# Tuning a nanobody against the UPF0102 protein COS84_09590

The target was COS84_09590, a bacterial protein of the UPF0102 family.

Target sequence: MKKLKVRGKRKELGQKGEEAAALYLRRKGYKIIEQNYRYSRLGEIDLIAQEGKDLVFVEVKTRSSLSFAEPEEAVNYQKQKRIIKLAQGYLLNQKLDQVSCRFDVVSIIIDQGGKIKSIKLIRDAFGE

Its binding site combined a helical face running from Tyr77 to Leu92, a loop and strand spanning Leu96 to Phe103, and a C-terminal stretch from Asp124 to Glu128. The binder was a nanobody, numbered here sequentially along its chain.

Starting nanobody: EVQLVESGGGLVQAGGSLRLSCVASGITVSSRWMAWYRQPPGNERDWVATIKRENIDYADSVKGRFTVSRDNAKNTLYLQMNSLEPEDTATYYCWDLRKTIWGQGTLVTVSS

In silico complex, binder last:
Amino acid sequence: MKKLKVRGKRKELGQKGEEAAALYLRRKGYKIIEQNYRYSRLGEIDLIAQEGKDLVFVEVKTRSSLSFAEPEEAVNYQKQKRIIKLAQGYLLNQKLDQVSCRFDVVSIIIDQGGKIKSIKLIRDAFGE
Amino acid sequence: EVQLVESGGGLVQAGGSLRLSCVASGITVSSRWMAWYRQPPGNERDWVATIKRENIDYADSVKGRFTVSRDNAKNTLYLQMNSLEPEDTATYYCWDLRKTIWGQGTLVTVSS
């Protein structure tokens, strides 16, 4: 019972964060193309969007304000490699090449009432 | 305009070595997410290795046998392939993440 409730709350938190990120990005002029794109057993990409001429792969990081710590905005190297492989899978499946792409991070803090406390967009978070 | 040109492929006997080169123009290899892929005859492209700065990751099938390196002065990415096996026979491609650009490929044939 408790394990299912805790898992349900974390899943609900992640879903709220992803929906908030999508809304925020649309207001910033992104066109959302895909949500929760899966490729093989590697996992999924949270959001895929078009912004100007760039195809943008977005990682959403959501934390509760109860943790007293801000979400880690940087994506570690192992996670970057996984996201890049997932992006490669998307590009191959869509038969896209010679497109400009980048990786963004949206960092979100949600309070215990479910309200968005902060949203931070880090453009081109994986660097060049 | 970004271009990637692979070279160094050829015929080699099992147990042998080859060094592949990928000469880049329009980008600087020293800081980019770049990769080596290979395509065995009649099969899909397989990931071989990825490099960003000093961080290099290898496919399990090539760990300990293949080494990625750079020559920044020549703007060139290398793949040193040792202890080659017939299963390594493929066309090898280098790849740039940001522009999603592939090179033309260089054929490596490993005979038993």

All structures and binding outcomes below were computed, and none was measured. Each trial mutated the template, meaning the best design up to that point, and was compared with it.

## Trial 1: W33M/N55H

In the nanobody's CDR1, Trp33 lay against the target's Tyr77, Gln80, Lys81 and Ile84, while Asn55 in CDR2 touched Tyr77. Predicted affinity fell sharply with the double mutation, and no reliable binding mode emerged. Losing the broad indole ring may have mattered, but the two effects could not be separated.

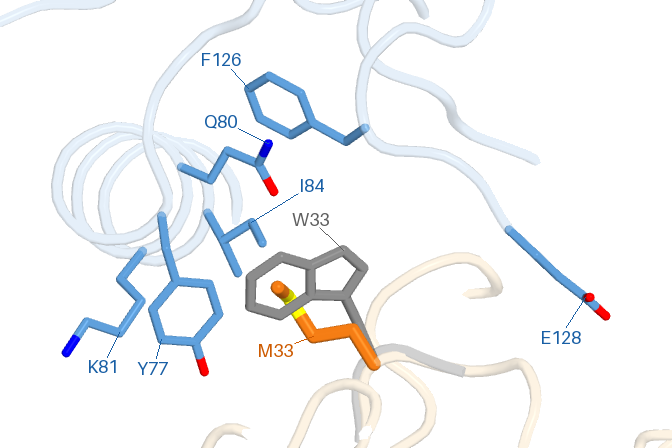
W33M overlaid on the earlier pose near Tyr77, Lys81 and Ile84, with the old side chain gray, the new one orange and target residues blue. These views use one predicted model apiece and draw its polar contacts as dashes; the discussion ignores those that don't recur across predictions.

## Trial 2: K99R

Lys99 in CDR3 only grazed the target's Gln98, Val99 and Ser100. The arginine variant was a poorer predicted binder and could not be placed with confidence. The charge was unchanged, and such light contacts did not explain the loss.

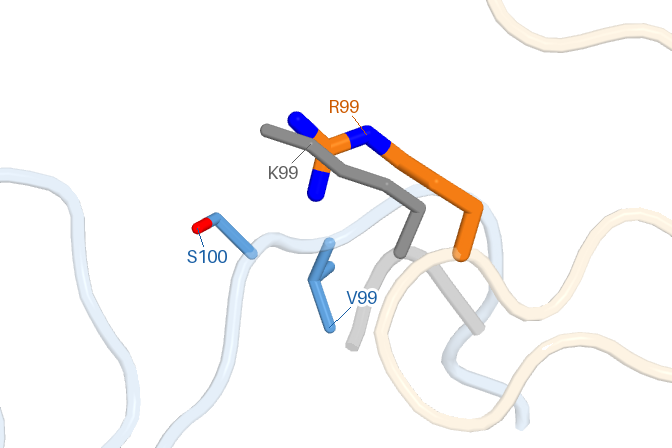
K99R overlaid on the earlier pose beside target Val99 and Ser100.

## Trial 3: W33F/L97M

This trial changed Trp33, on the target helix, together with CDR3 Leu97, which rested against the target's Ile84 and Phe103. The calculation strongly disfavored the pair, leaving the pose uncertain. Both replacements were hydrophobic, so shape may have mattered at one or both positions.

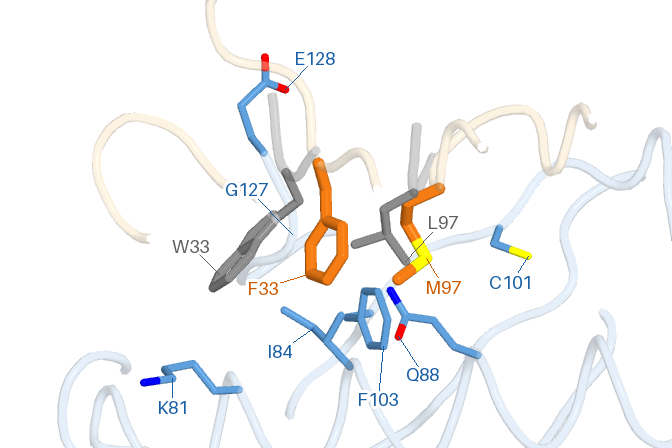
W33F/L97M with target Ile84, Gln88 and Phe103.

## Trial 4: R32H/W33F

Arg32 in CDR1 formed a salt bridge with the target's Glu128, and its neighbor Trp33 covered part of the helix. Predicted affinity decreased greatly, with no dependable pose. A mostly neutral histidine and a smaller ring at position 33 could each have contributed.

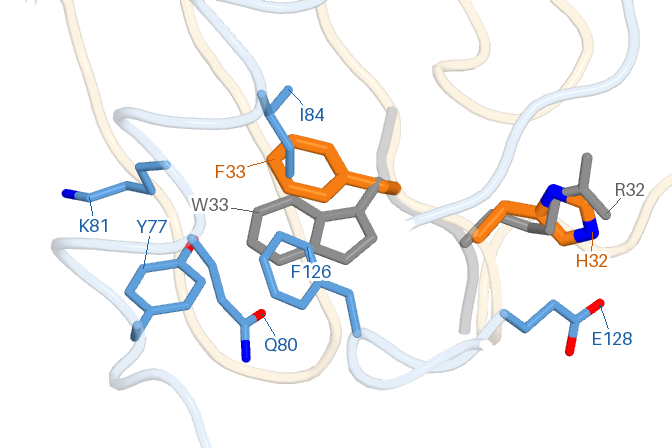
R32H/W33F overlaid on the earlier pose near target Tyr77, Ile84 and Glu128.

## Trial 5: W33Y

Here Trp33 alone was replaced, again at its seat on the target's Tyr77, Gln80, Lys81 and Ile84. The modelled interface deteriorated severely, and the nanobody's position became uncertain. This template apparently depended on the larger ring to cover the helix.

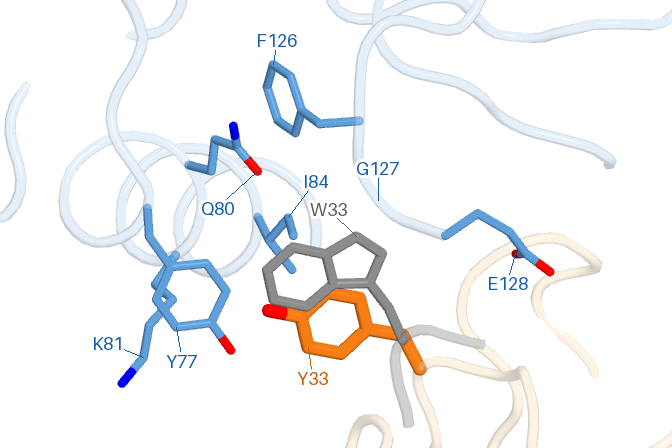
W33Y with target Tyr77, Gln80, Lys81 and Ile84.

## Trial 6: I101L

Ile101 in CDR3 leaned on the target's Gln98. Leucine was disfavored by the calculation and gave no trustworthy pose. Isoleucine's branching near the backbone may have helped keep this segment extended, though the contacts offered no clear explanation.

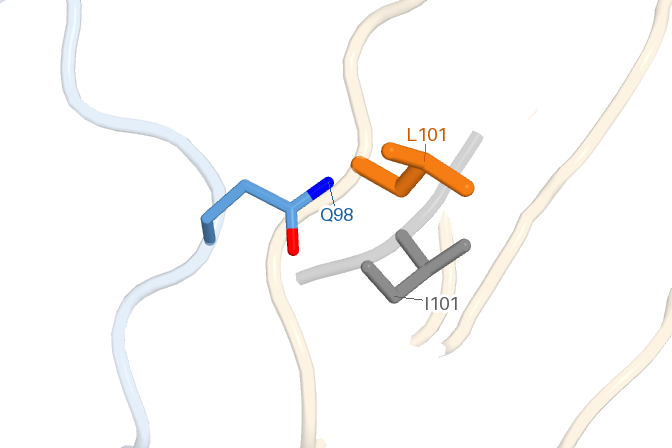
I101L beside target Gln98.

## Trial 7: R98V

Arg98 in CDR3 paired its backbone with the target's Cys101. Its side chain hydrogen-bonded to the backbone of Cys101 and Gly127, formed a salt bridge with Asp124 and touched Glu128. Predicted affinity dropped steeply, and no convincing complex was found. Short, nonpolar valine presumably could not replace that polar network.

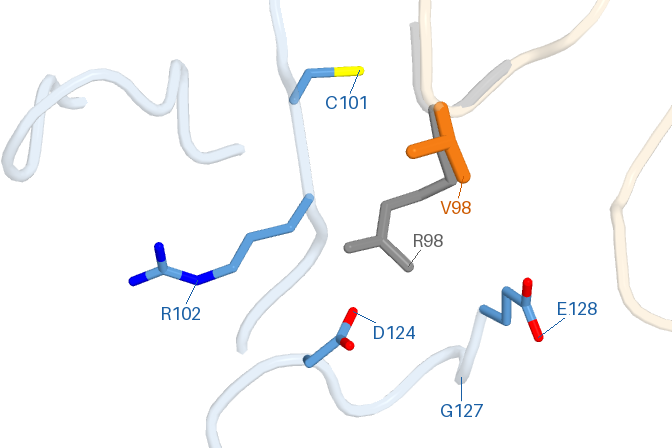
R98V overlaid on the earlier pose near target Cys101, Asp124 and Glu128.

## Trial 8: K52Y

Lys52 in CDR2 donated a hydrogen bond to the backbone of the target's Phe126. With tyrosine, predicted affinity rose sharply, and this variant became the template.

The new ring lay against the target's Tyr77 and Gly127, and the residue hydrogen-bonded to Gln80. Tyrosine probably suited this spot by linking the helix and C-terminal stretch with a rigid surface and a polar tip. The nanobody's Leu97 also reached Gln88. The gain came despite the loss of the Arg32 salt bridge, Trp33's contact with Tyr77 and Trp47's contact with Lys85.

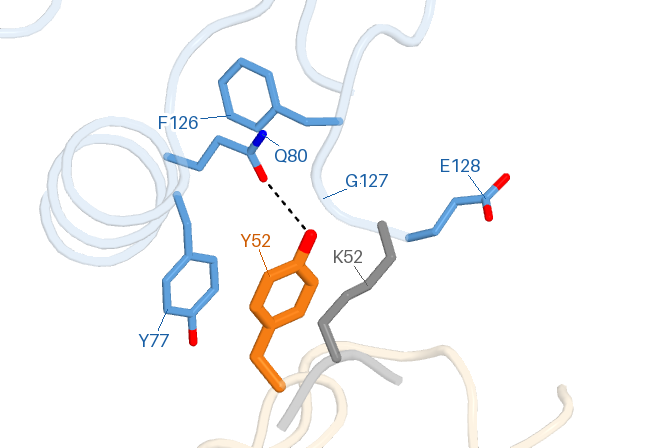
K52Y with target Tyr77, Gln80, Phe126 and Gly127.

## Trial 9: T50N/L97E

Thr50 in CDR2 brushed the target's Gln88, while Leu97 sat against Gln88 and Phe103. The double mutant was a much poorer predicted binder, without a reliable pose. Placing a carboxylate beside Phe103 was a plausible cause, although T50N could have shared the blame.

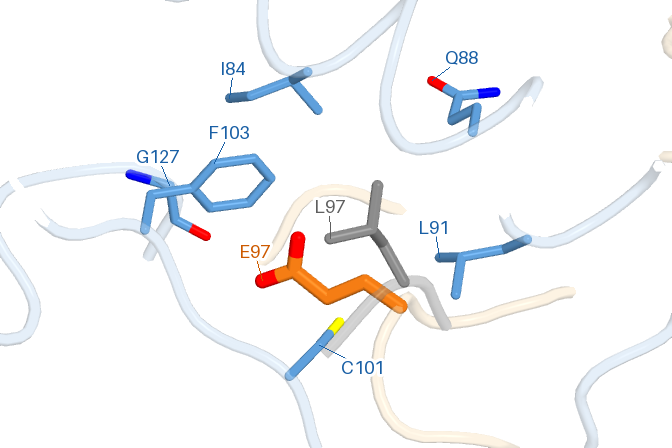
L97E overlaid on the earlier pose near target Ile84, Gln88 and Phe103.

## Trial 10: K99L

In the new template, Lys99 paired its backbone with the target's Val99 and both touched and hydrogen-bonded to Ser100. Predicted affinity decreased. Leucine kept the backbone pairing and the touch but lost the Ser100 hydrogen bond, while the nanobody's Tyr52 and Leu97 also shed contacts. Since arginine had fared poorly too, lysine's particular shape may have mattered alongside its polarity.

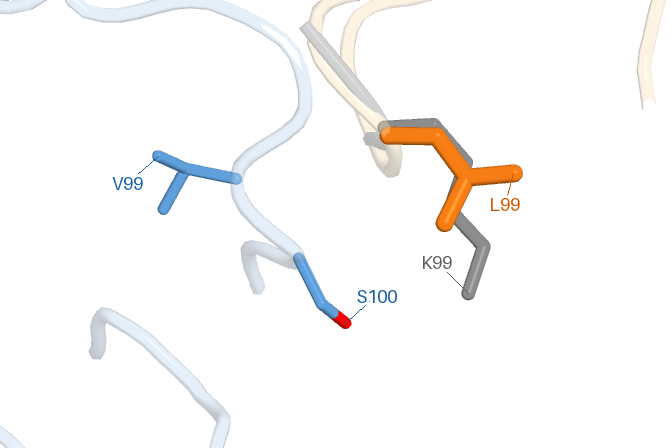
K99L beside target Val99 and Ser100.

## Trial 11: T100I

Thr100 in CDR3 touched the target's Leu91 and Asp97 and hydrogen-bonded to the backbone of Gln98 and Val99. The modelled interface deteriorated greatly. Isoleucine made contact with Leu91, Val99 and Cys101 and kept the backbone pairing with Gln98, but the side-chain hydrogen bonds vanished, as did the neighboring Lys99's backbone pairing. Extra nonpolar contact apparently could not make up for the hydroxyl.

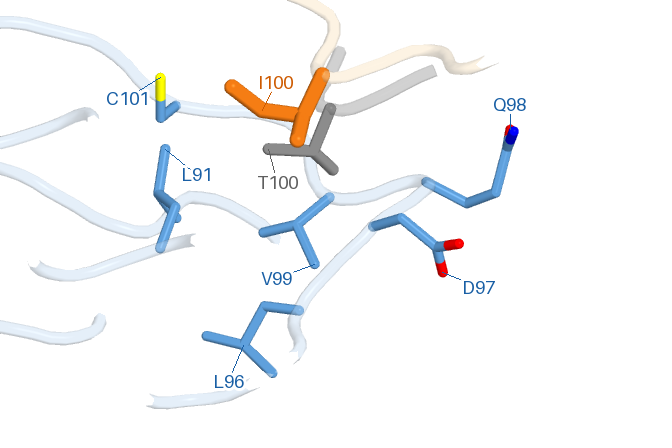
T100I with target Leu91, Gln98, Val99 and Cys101.

## Trial 12: R98H

Arg98 now bonded to the target's Cys101 backbone, lay along Arg102 and retained its salt bridge with Asp124. Histidine was heavily disfavored by the calculation. It managed a hydrogen bond to Asp124, but the pose shifted and backbone pairing with Cys101 and Val99 was lost. Like valine, it probably lacked the reach and charge to anchor CDR3.

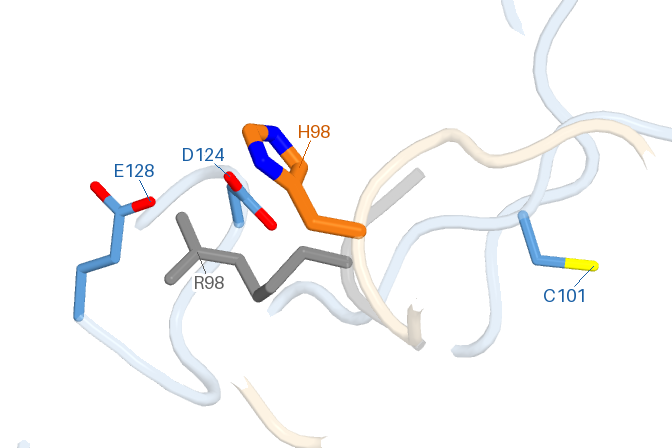
R98H near target Cys101, Asp124 and Glu128, with the old binder overlaid on the new pose.

## Trial 13: W95Q

Trp95 in CDR3 covered the target's Gln88 and Leu91. Predicted affinity fell a long way. Glutamine made no lasting contact with the target, suggesting that this part of the helix needed a large hydrophobic partner. A new salt bridge from the nanobody's Arg53 to Glu128 did not compensate.

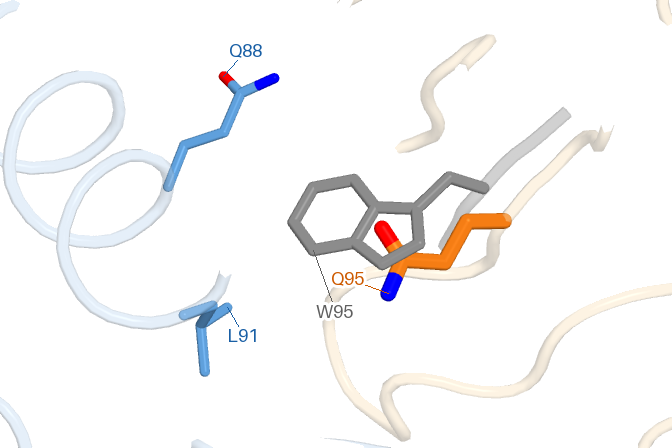
W95Q with target Gln88 and Leu91.

## Trial 14: S31R/W33Y

Ser31 in CDR1 skimmed the target's Glu128. Trp33 by now rested on Lys81, Ile84 and Gln88, hydrogen-bonding to the last. The pair gave a better predicted binder and was carried forward as the template.

Arg31 found no stable partner, while Tyr33 kept the Ile84 and Gln88 interactions and left Lys81. These contacts did not explain the gain, and neither mutation could be credited alone. W33Y had been very costly in trial 5; it may have become tolerable because Tyr52 now covered the Tyr77 end of the helix.

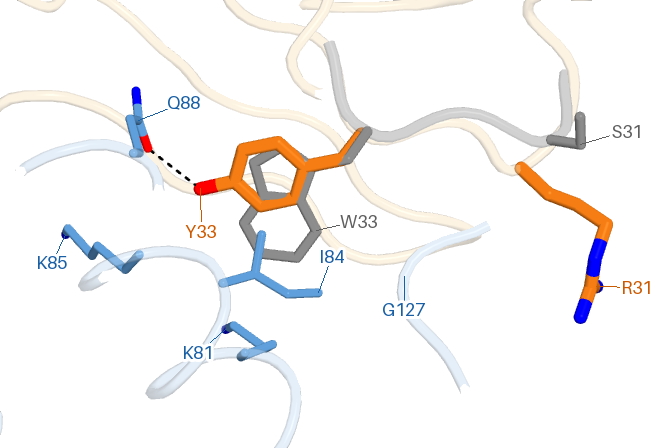
S31R/W33Y with target Lys81, Ile84 and Gln88.

## Trial 15: Y33F

The nanobody's Tyr33 contacted the target's Ile84 and Gln88 and hydrogen-bonded to Gln88. Predicted affinity was essentially unchanged, and the template kept tyrosine. Phenylalanine preserved the packing without the hydrogen bond, and the nanobody's Asp57 gained a salt bridge to Lys85. The ring therefore seemed more important than its hydroxyl.

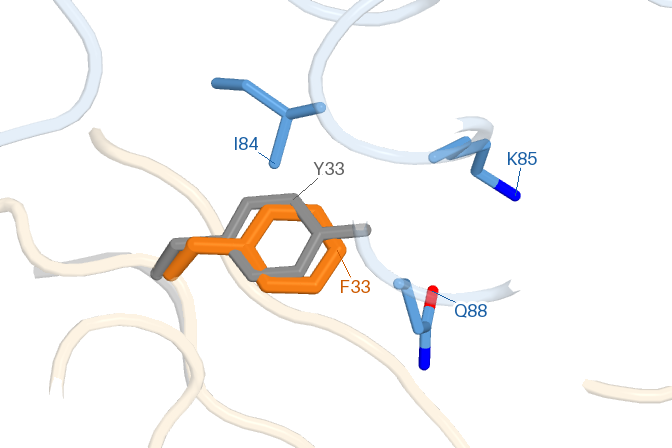
Y33F with target Ile84, Lys85 and Gln88.

## Trial 16: R53K/R98K

Arg53 in CDR2 lightly touched the target's Tyr77 and Glu128, while Arg98 held Cys101 and Asp124. The calculation disfavored the lysine pair. Lys53 remained peripheral. Lys98 kept the backbone pairing and formed salt bridges with Asp124 and Glu128, but lost the side-chain hydrogen bond to Cys101. Charge alone seemed insufficient, though either mutation might have been responsible.

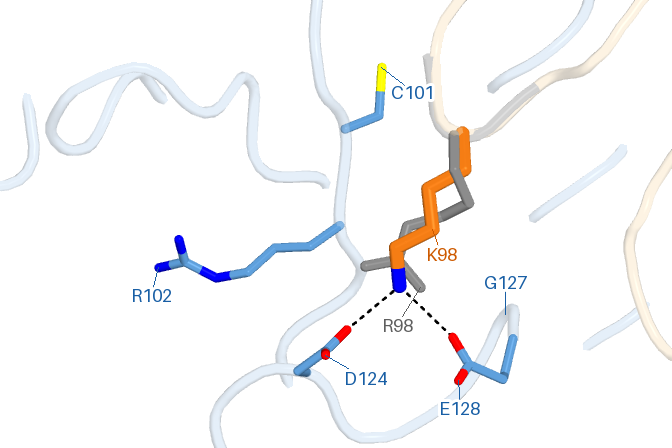
R98K with target Cys101, Asp124 and Glu128.

## Trial 17: R53S

This time Arg53, with its faint contacts to the target's Tyr77 and Glu128, was changed alone. Predicted affinity fell. Serine still grazed Tyr77, but the nanobody's Tyr33 lost Gln88 and Tyr52 lost a hydrogen bond to the Gly127 backbone, despite some new contacts nearby. Arginine may have helped indirectly by positioning these rings.

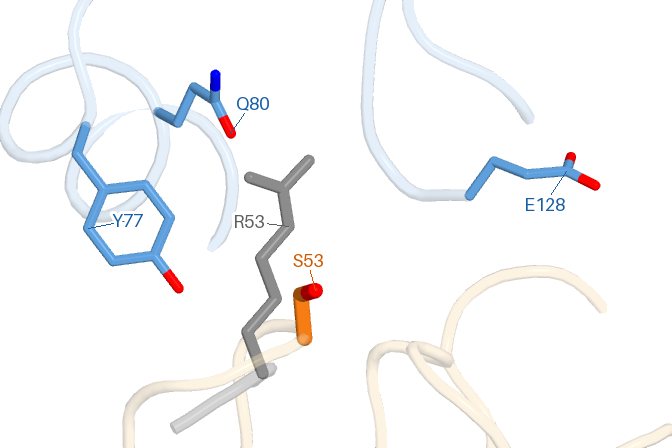
R53S with target Tyr77, Gln80 and Glu128.

## Trial 18: N55D

Asn55 in CDR2 lay against the target's Tyr77 and Lys81. The modelled interface improved, and the mutation was kept. Aspartate formed a salt bridge with Lys81 and a hydrogen bond with Tyr77, while the nanobody's Tyr52 and Arg53 gained packing against Lys81 and Tyr77, respectively. The likely benefit was a complementary charge added with almost no change in size.

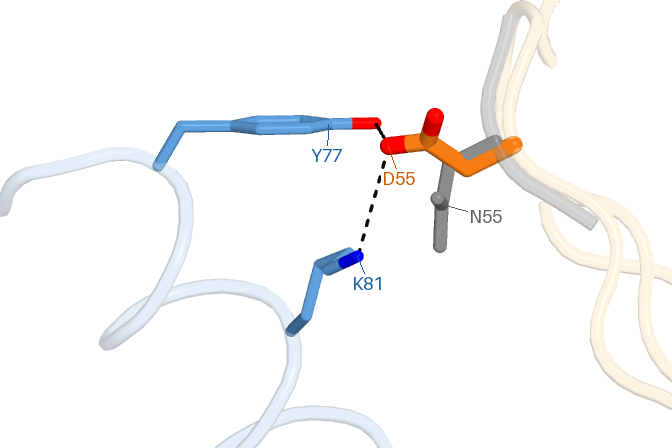
N55D with target Tyr77 and Lys81.

## The resulting design

The best design carried S31R/W33Y/K52Y/N55D. It was a far better predicted binder than the starting nanobody, with a confidently modelled interface.

Final nanobody: EVQLVESGGGLVQAGGSLRLSCVASGITVSRRYMAWYRQPPGNERDWVATIYREDIDYADSVKGRFTVSRDNAKNTLYLQMNSLEPEDTATYYCWDLRKTIWGQGTLVTVSS

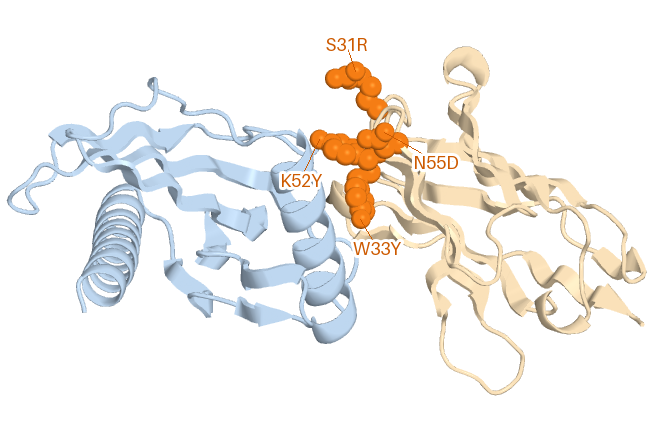
The final complex, with the target pale blue, the nanobody pale orange and side chains that differ from the start as orange spheres.

## What this target wants from a binder

Along the target helix, the predictions favored aromatic and hydrophobic side chains: Tyr52 between the target's Tyr77 and Gly127, a ring at position 33 over Ile84 and Gln88, and Trp95 against Gln88, Leu91 and Leu92. Tyrosine and phenylalanine served about equally at 33 once Tyr52 and Arg31 were present. Leu97 sat against the target's Phe103, although it was never mutated alone. Nearer the edge, the calculations preferred Asp55 facing the target's Lys81, and arginine over serine at 53.

Along the target's loop and strand, the predictions favored leaving CDR3 intact, with its backbone paired to Gln98, Val99 and Cys101. The nanobody's Arg98 supplied a long, charged side chain for Asp124 and the Cys101 backbone, Thr100 supplied a small hydroxyl for the loop backbone, and Lys99 and Ile101 were preferred even over close relatives.

The calculations argued against shortening Arg98, replacing the hydrogen-bonding side chains at 99 and 100 with nonpolar ones, trading Trp95 for a smaller polar residue, or shrinking Trp33 without other support on the helix.